# Editing a minibinder against a VOC family protein

A leucine sits among acidic side chains on one helix of the target, a VOC family protein from unclassified Pelagibacteraceae. A 64-residue minibinder is modelled against that helix and a lysine-bearing neighbour. All structures and binding outcomes here are computed, not measured.

Target: MFYSGLCFGTDDLKKSGDFYDKVFKTIGVIRHQTTENEVGYGKNGEDECFWIIKPFNKKNATHGNGTQMIITAETKEHVDLFYDTAINSGGFDEGEPGLRDHTPNYYGAYIRDLDGNKIHIYTILN

Starting binder: MDYRDLDVIDLALIKIGAIEESDDEEEKDLYRRVIKYLVKGGDLSDNPEYAAMARAAIRKYEAQ

This is the structural model for those sequences.
């Protein structure tokens, strides 16, 4: 993978952090640090690769049209758990877990976080 | 350990482990139902069958 990580903006660092703490736990991703302006996440024992941040210019965060994070899950059940946890933590539905017709055995879901940032999670069924 | 000592996401992940080790599609489907029940705020003390399944999944996890 050629990039080191991804940042999403938020207008409420604490609420966004509480959301991601629960949702990312479903895929083995944990909070590594919290500062006044950001919260960082990574797998246990690995470097941070995802941050939620207060925008540097102090204006309201935006989620961008056509932007999304894409996550590969280990199993169908992890896709389901990630999605269900996101919805029950205040996230929004953008596509319920299910097979996607563009690729054989492609099982995925779409959600938006509390700030409207889009996340796609999928796995290839065996 | 007791399922009352674990948070909901940990319980769900343990049950995913039990699904991955099962050869029984009916058992897998039942574990999937327990996971959905828990994530929606269900209380295992209100459902003896689901509580028994949670204990069984924990025993499998602990044996590893």
């Amino acid at each position: 993978m050629f990039y080191s990580g991804l940042c999403f903006g938020t207008d409420d660092l604490k609420k966004s952090g509480d959301f991601y703490d629960k949702v990312f736990k479903t895929i083995g991703v944990i909070r590594h640090q919290t500062t006044e302006n950001e919260v960082g996440y990574g797998k246990n024992g690995e470097d941070e690769c995802f941050w939620i941040i207060k925008p540097f210019n102090k204006k309201n965060a935006t989620h961008g049209n056509g932007t999304q994070m894409i996550i590969t899950a280990e199993t169908k059940e992890h896709v389901d758990l990630f999605y269900d946890t996101a919805i029950n933590s205040g996230g929004f539905d953008e596509g319920e877990p299910g097979l996607r017709d563009h690729t054989p055995n492609y099982y995925g879901a779409y959600i938006r976080d509390l700030d409207g940032n889009k996340i796609h999670i999928y796995t290839i069924l065996n | 350990m007791d399922y009352r000592d674990l948070d909901v996401i940990d319980l769900a992940l343990i049950k995913i482990g039990a699904i991955e080790e099962s050869d029984d599609e009916e058992e897998k489907d039942l574990y999937r139902r327990v996971i959905k029940y828990l994530v929606k705020g269900g209380d295992l003390s209100d459902n003896p069958e689901y509580a028994a399944m949670a204990r069984a999944a924990i025993r499998k996890y602990e044996a590893q």

Each round edits the baseline, meaning the best binder so far.

## Round 1: Asp7Glu + Ile19Val

Q: Binder loop residue Asp7 forms a salt bridge with target Lys25, and Ile19 in helix 1 packs against target Glu77. Does Asp7Glu + Ile19Val move predicted binding up, down or neither?

A: Down, with no reliable pose. A longer acid or a shorter hydrophobe could each spoil the fit.

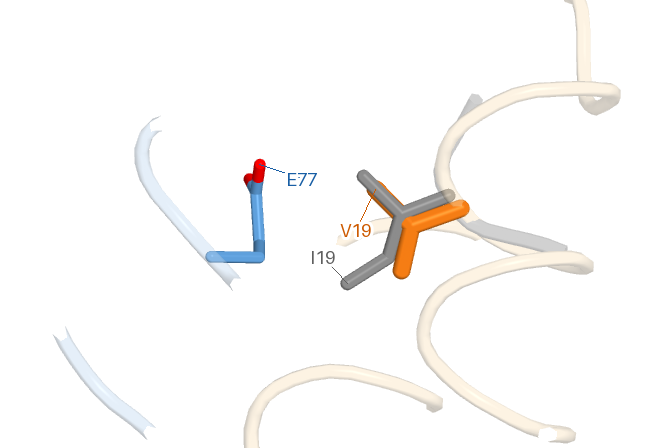
Ile19Val beside target Glu77, with the old side chain gray, the new one orange and target residues blue. Only one of the repeated predictions is pictured each time, with dashes for its possible hydrogen bonds; the text follows the consensus of the predictions, so the two can differ.

## Round 2: Lys40Ala

Q: Lys40 in binder helix 2 grazes target Asn88. How does Lys40Ala compare with the baseline?

A: It is predicted to be ahead, and carries forward. Alanine still grazes Asn88, while binder Glu20 stops packing on target Thr75. The contacts do not explain the gain.

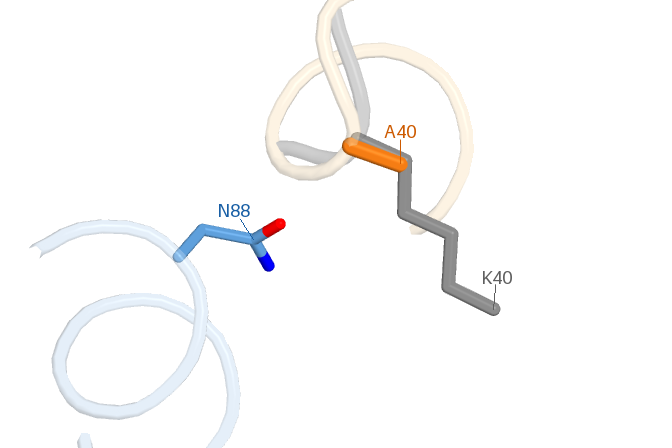
Lys40Ala beside target Asn88.

## Round 3: Arg32Tyr

Q: Arg32 in binder helix 2 pairs with target Glu77 but lies near the like-charged target Lys76. Is Arg32Tyr beneficial, detrimental or neutral?

A: Strongly detrimental in the prediction, which finds no dependable pose. In this baseline, perhaps nothing compensates for the missing salt bridge.

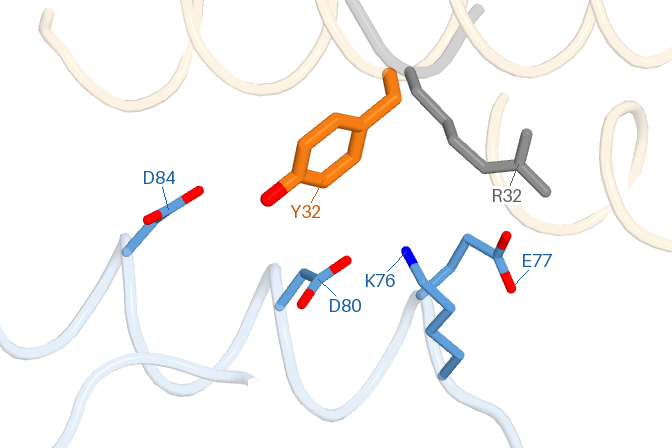
Arg32Tyr with target Lys76, Glu77, Asp80 and Asp84.

## Round 4: Glu20Arg

Q: Glu20 in binder helix 1 brushes target Thr75 and His78. Would Glu20Arg be an upgrade?

A: No, a large predicted downgrade, with the docking uncertain. Despite the target acids nearby, arginine may be too long for this spot.

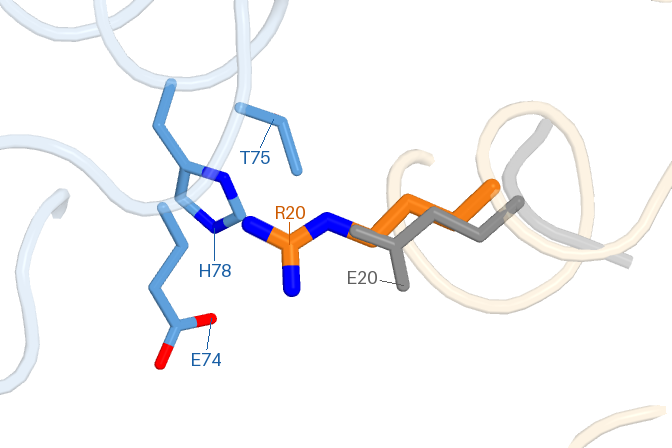
Glu20Arg laid onto the baseline pose, with target Glu74, Thr75 and His78.

## Round 5: Ile35Val

Q: Ile35 in binder helix 2 lightly touches target Leu81. What happens to binding with Ile35Val?

A: Predicted binding decreases sharply, and no convincing pose emerges. So slight a contact hardly explains the loss of so much from removing a methyl group.

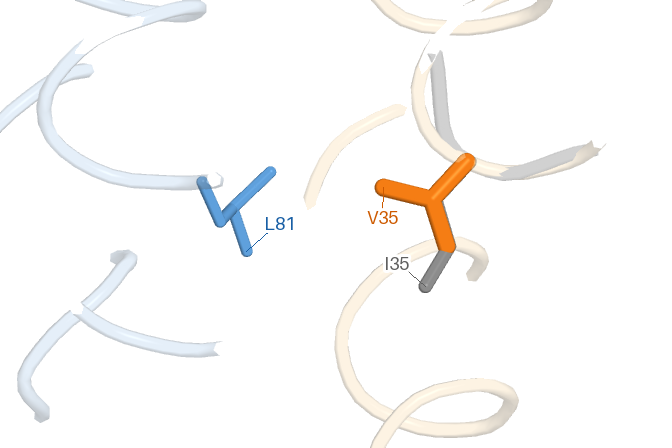
Ile35Val beside target Leu81.

## Round 6: Lys15Met + Ile35Val

Q: Lys15 in binder helix 1 has no steady target contact, and Ile35 skims target Leu81. Does binding rise after Lys15Met + Ile35Val?

A: Yes, predicted binding rises greatly, and both edits carry forward. Val35 still skims Leu81, and Met15 makes no lasting target contact. Binder Ile16 and Val39 stop packing on target His78 and Asn88, respectively.

Only Met15 separates this variant from round 5, so it makes the difference when Val35 is present. It may improve the binder's internal packing.

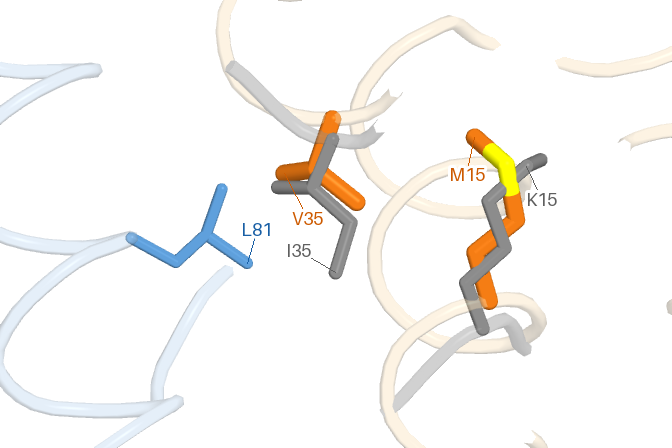
Ile35Val and Lys15Met, with target Leu81.

## Round 7: Ile16Ser + Glu20Asp

Q: In binder helix 1, Ile16 packs against target Glu77 and Leu81, while Glu20 brushes target Thr75 and His78. Does Ile16Ser + Glu20Asp send binding up, down or neither?

A: Far down, as modelled. Ser16 scarcely reaches Glu77 and Leu81, Asp20 sits near the like-charged Glu77, and binder Ile9 and Val39 lose target Thr85. Reduced hydrophobic cover and charge repulsion may both contribute.

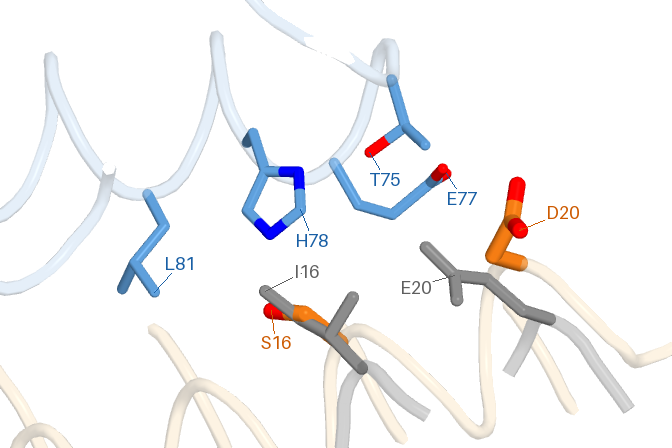
Ile16Ser + Glu20Asp with target Thr75, Glu77, His78 and Leu81.

## Round 8: Ile9Arg + Asp10His

Q: In binder helix 1, Ile9 rests on target Lys25, Thr26 and Thr85, and Asp10 pairs with Lys25. How does Ile9Arg + Asp10His stack up against the baseline?

A: Far behind in predicted binding, without a trustworthy pose. Adding positive charge beside Lys25 and removing its acidic partner are both plausible causes.

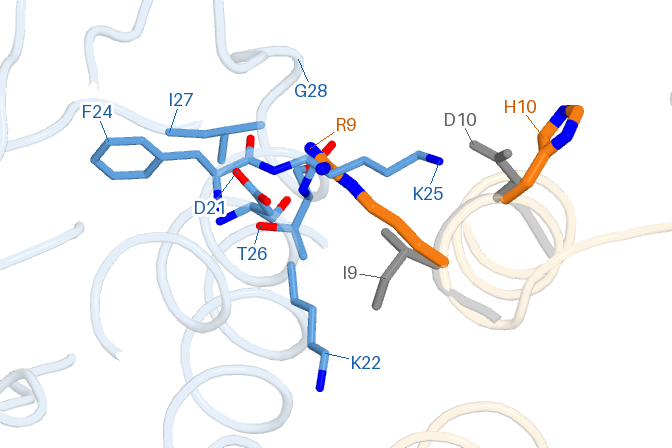
Ile9Arg + Asp10His laid onto the baseline pose, with target residues including Lys22, Lys25 and Thr26.

## Round 9: Leu13Gln

Q: Leu13 in binder helix 1 packs against target Thr26 and Leu81. Is Leu13Gln beneficial, detrimental or neutral?

A: Detrimental, by prediction. Glutamine hydrogen-bonds to the backbone of target Lys25 and Thr26, and binder Val39 regains target Asn88. These bonds apparently fail to repay the lost hydrophobic packing, perhaps because the amide must shed water to make them.

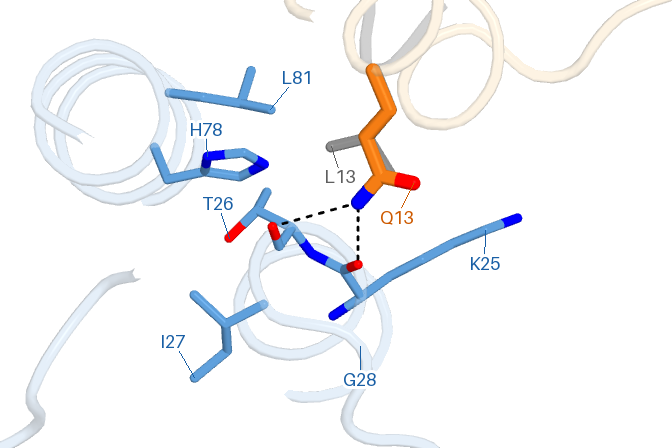
Leu13Gln with target residues including Lys25, Thr26 and Leu81.

## Round 10: Arg32Glu + Ala40Asp

Q: Binder Arg32 pairs with target Glu77 near target Lys76, and binder Ala40 grazes target Asn88. Would Arg32Glu + Ala40Asp be an upgrade?

A: No, a steep computed downgrade. Glu32 presses against the like-charged Glu77, while Asp40 still only grazes Asn88. Binder Glu20 packs on target Thr75 but nears the acidic target Glu74. Binder Ile9 gains target Lys22 and, like Val39, loses target Thr85. Repulsion from this acidic face is likely, though neither edit is isolated.

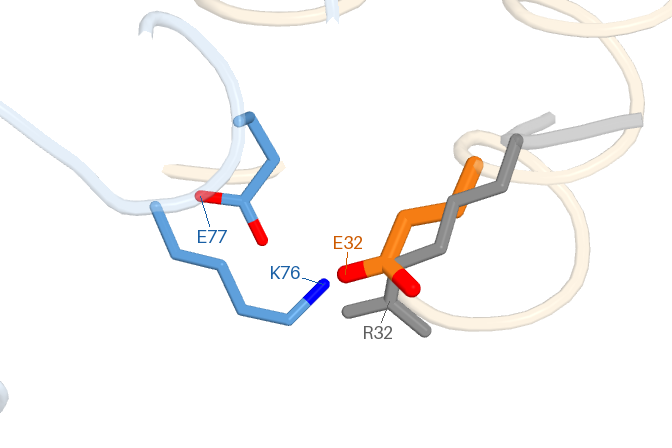
Arg32Glu with target Lys76 and Glu77.

## Round 11: Ile9Asp + Asp10Phe

Q: Binder Ile9 lies against target Lys25, Thr26 and Thr85, and binder Asp10 forms a salt bridge with Lys25. What happens with Ile9Asp + Asp10Phe?

A: Predicted binding decreases steeply, and the pose is unresolved. The acid and hydrophobe effectively trade places, which suggests that their arrangement matters.

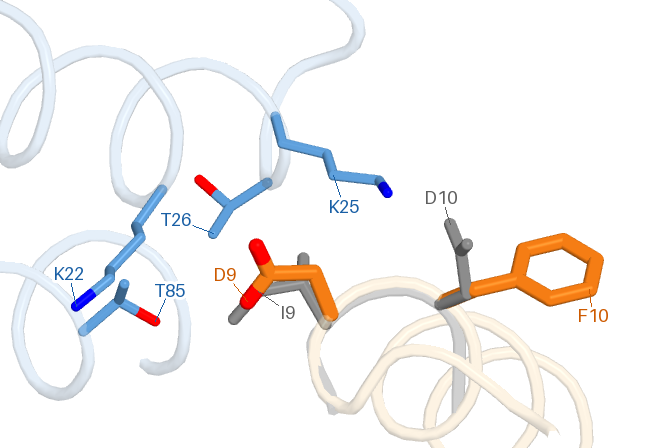
Ile9Asp + Asp10Phe laid onto the baseline pose, with target Lys22, Lys25, Thr26 and Thr85.

## Round 12: Ile9Met + Ala40Leu

Q: Binder Ile9 packs on target Lys25, Thr26 and Thr85, while binder Ala40 just reaches target Asn88. Does binding rise after Ile9Met + Ala40Leu?

A: No, predicted binding falls far, with no dependable pose. Flexible methionine may fit less well than branched isoleucine, or the bulkier Leu40 may be responsible.

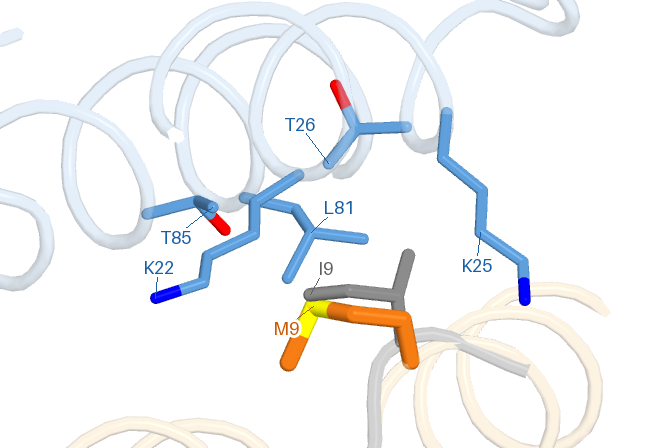
Ile9Met with target Lys22, Lys25, Thr26, Leu81 and Thr85.

## Round 13: Leu13Ile + Glu20Gln

Q: Binder Leu13 contacts target Thr26 and Leu81, and binder Glu20 brushes target Thr75 and His78. With Leu13Ile + Glu20Gln, is binding up, down or flat?

A: About flat in the prediction, so the baseline stays. Ile13 keeps Thr26 but loses Leu81. Gln20 packs on Thr75 and hydrogen-bonds to target Glu77, and binder Ile16 regains His78. Gains and losses may cancel.

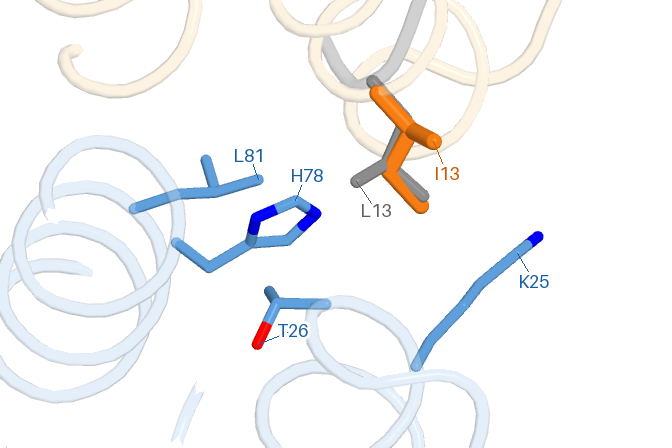
Leu13Ile with target Lys25, Thr26, His78 and Leu81.

## Round 14: Ala12Tyr

Q: Ala12 in binder helix 1 sits against target Leu81. How does Ala12Tyr compare with the baseline?

A: It is predicted to trail badly, with no credible pose. Where a methyl group already meets the target, a ring probably cannot fit.

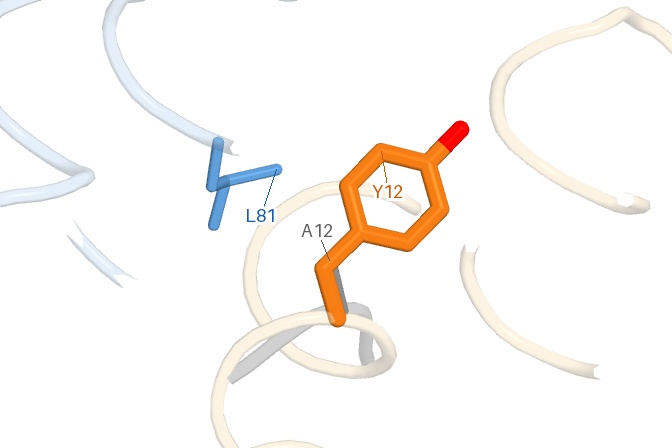
Ala12Tyr beside target Leu81.

## Round 15: Arg32Tyr + Tyr50Phe

Q: Binder Arg32 pairs with target Glu77 near target Lys76, while Tyr50 in binder helix 3 has no steady target contact. Is Arg32Tyr + Tyr50Phe beneficial, detrimental or neutral?

A: Beneficial, as computed, and both edits carry forward. Tyr32 packs on target Asp80 and Asp84, and hydrogen-bonds to Asp84 and the backbone of target Asp80 and Leu81. Phe50 stays off the interface. Binder Glu20 now packs on target Thr75 and hydrogen-bonds to it and target His78. Binder Lys36 loses its salt bridge to Asp84, and binder Ile9 and Val39 leave target Thr85.

Arg32Tyr alone fared poorly in round 3, so its fit may depend on Phe50, or on the Met15 and Val35 acquired since.

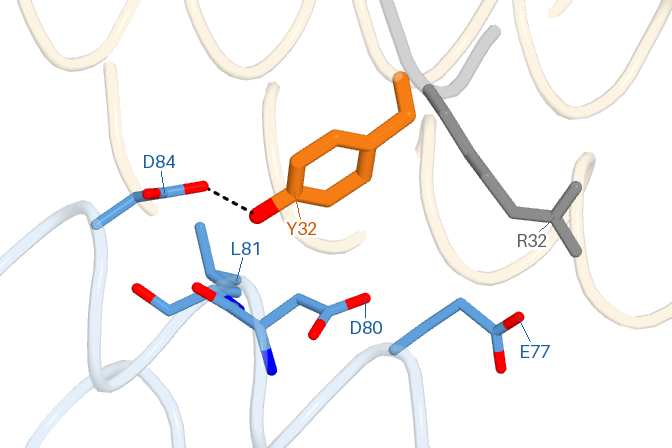
Arg32Tyr with target Glu77, Asp80, Leu81 and Asp84.

## Round 16: Asp10Pro

Q: Binder Asp10 forms a salt bridge with target Lys25. Would Asp10Pro be an upgrade?

A: No, a major predicted downgrade. Proline merely packs on Lys25, and binder Asp7 loses its salt bridge there too. Binder Ile16 trades target Leu81 for His78, and binder Tyr32 loses its bond to the Leu81 backbone. Proline removes the charge and may also distort the start of helix 1.

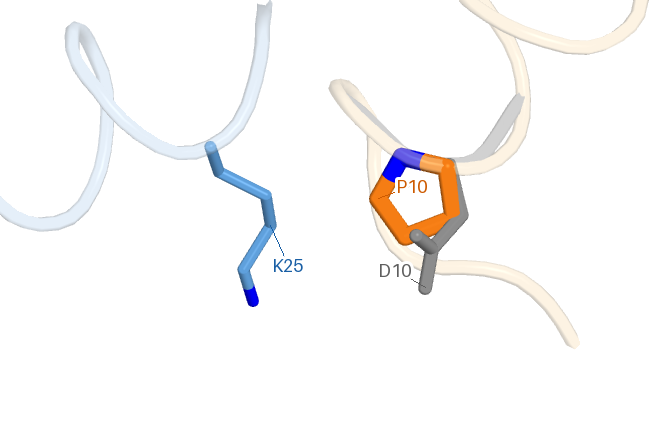
Asp10Pro beside target Lys25.

## What this target wants

The best design comes from round 15 and carries Lys15Met + Arg32Tyr + Ile35Val + Lys40Ala + Tyr50Phe. Its interface is confidently modelled, and its predicted binding far exceeds the starting binder's.

Final binder: MDYRDLDVIDLALIMIGAIEESDDEEEKDLYYRVVKYLVAGGDLSDNPEFAAMARAAIRKYEAQ

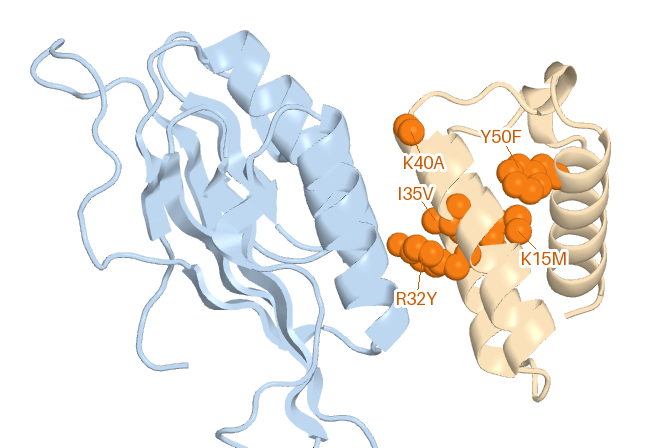
The final complex, with the target pale blue, the binder pale orange and side chains that differ from the start as orange spheres.

The predictions favor a hydrophobic stripe along binder helix 1. Small Ala12, Leu13 and Ile16 cover target Leu81, flanked by Ile9 on target Lys25 and Thr26 and Ile19 on target Glu77. Binder Asp7 and Asp10 supply acids for Lys25, while a mid-sized polar residue, Glu20 or possibly glutamine, suits target Thr75.

In binder helix 2, they favor Tyr32, Lys36 and Val39 around target Asp84, and alanine at position 40. Tyrosine is favored only alongside Met15, Val35 and Phe50, so residues with little or no target contact deserve attention too.

The predictions argue against bulk at binder position 12, glutamine at 13, arginine at 20 and proline at 10. Less certainly, because the edits come in pairs, they discourage replacing Ile9, shrinking Ile16 or putting an acid at position 32 against target Glu77.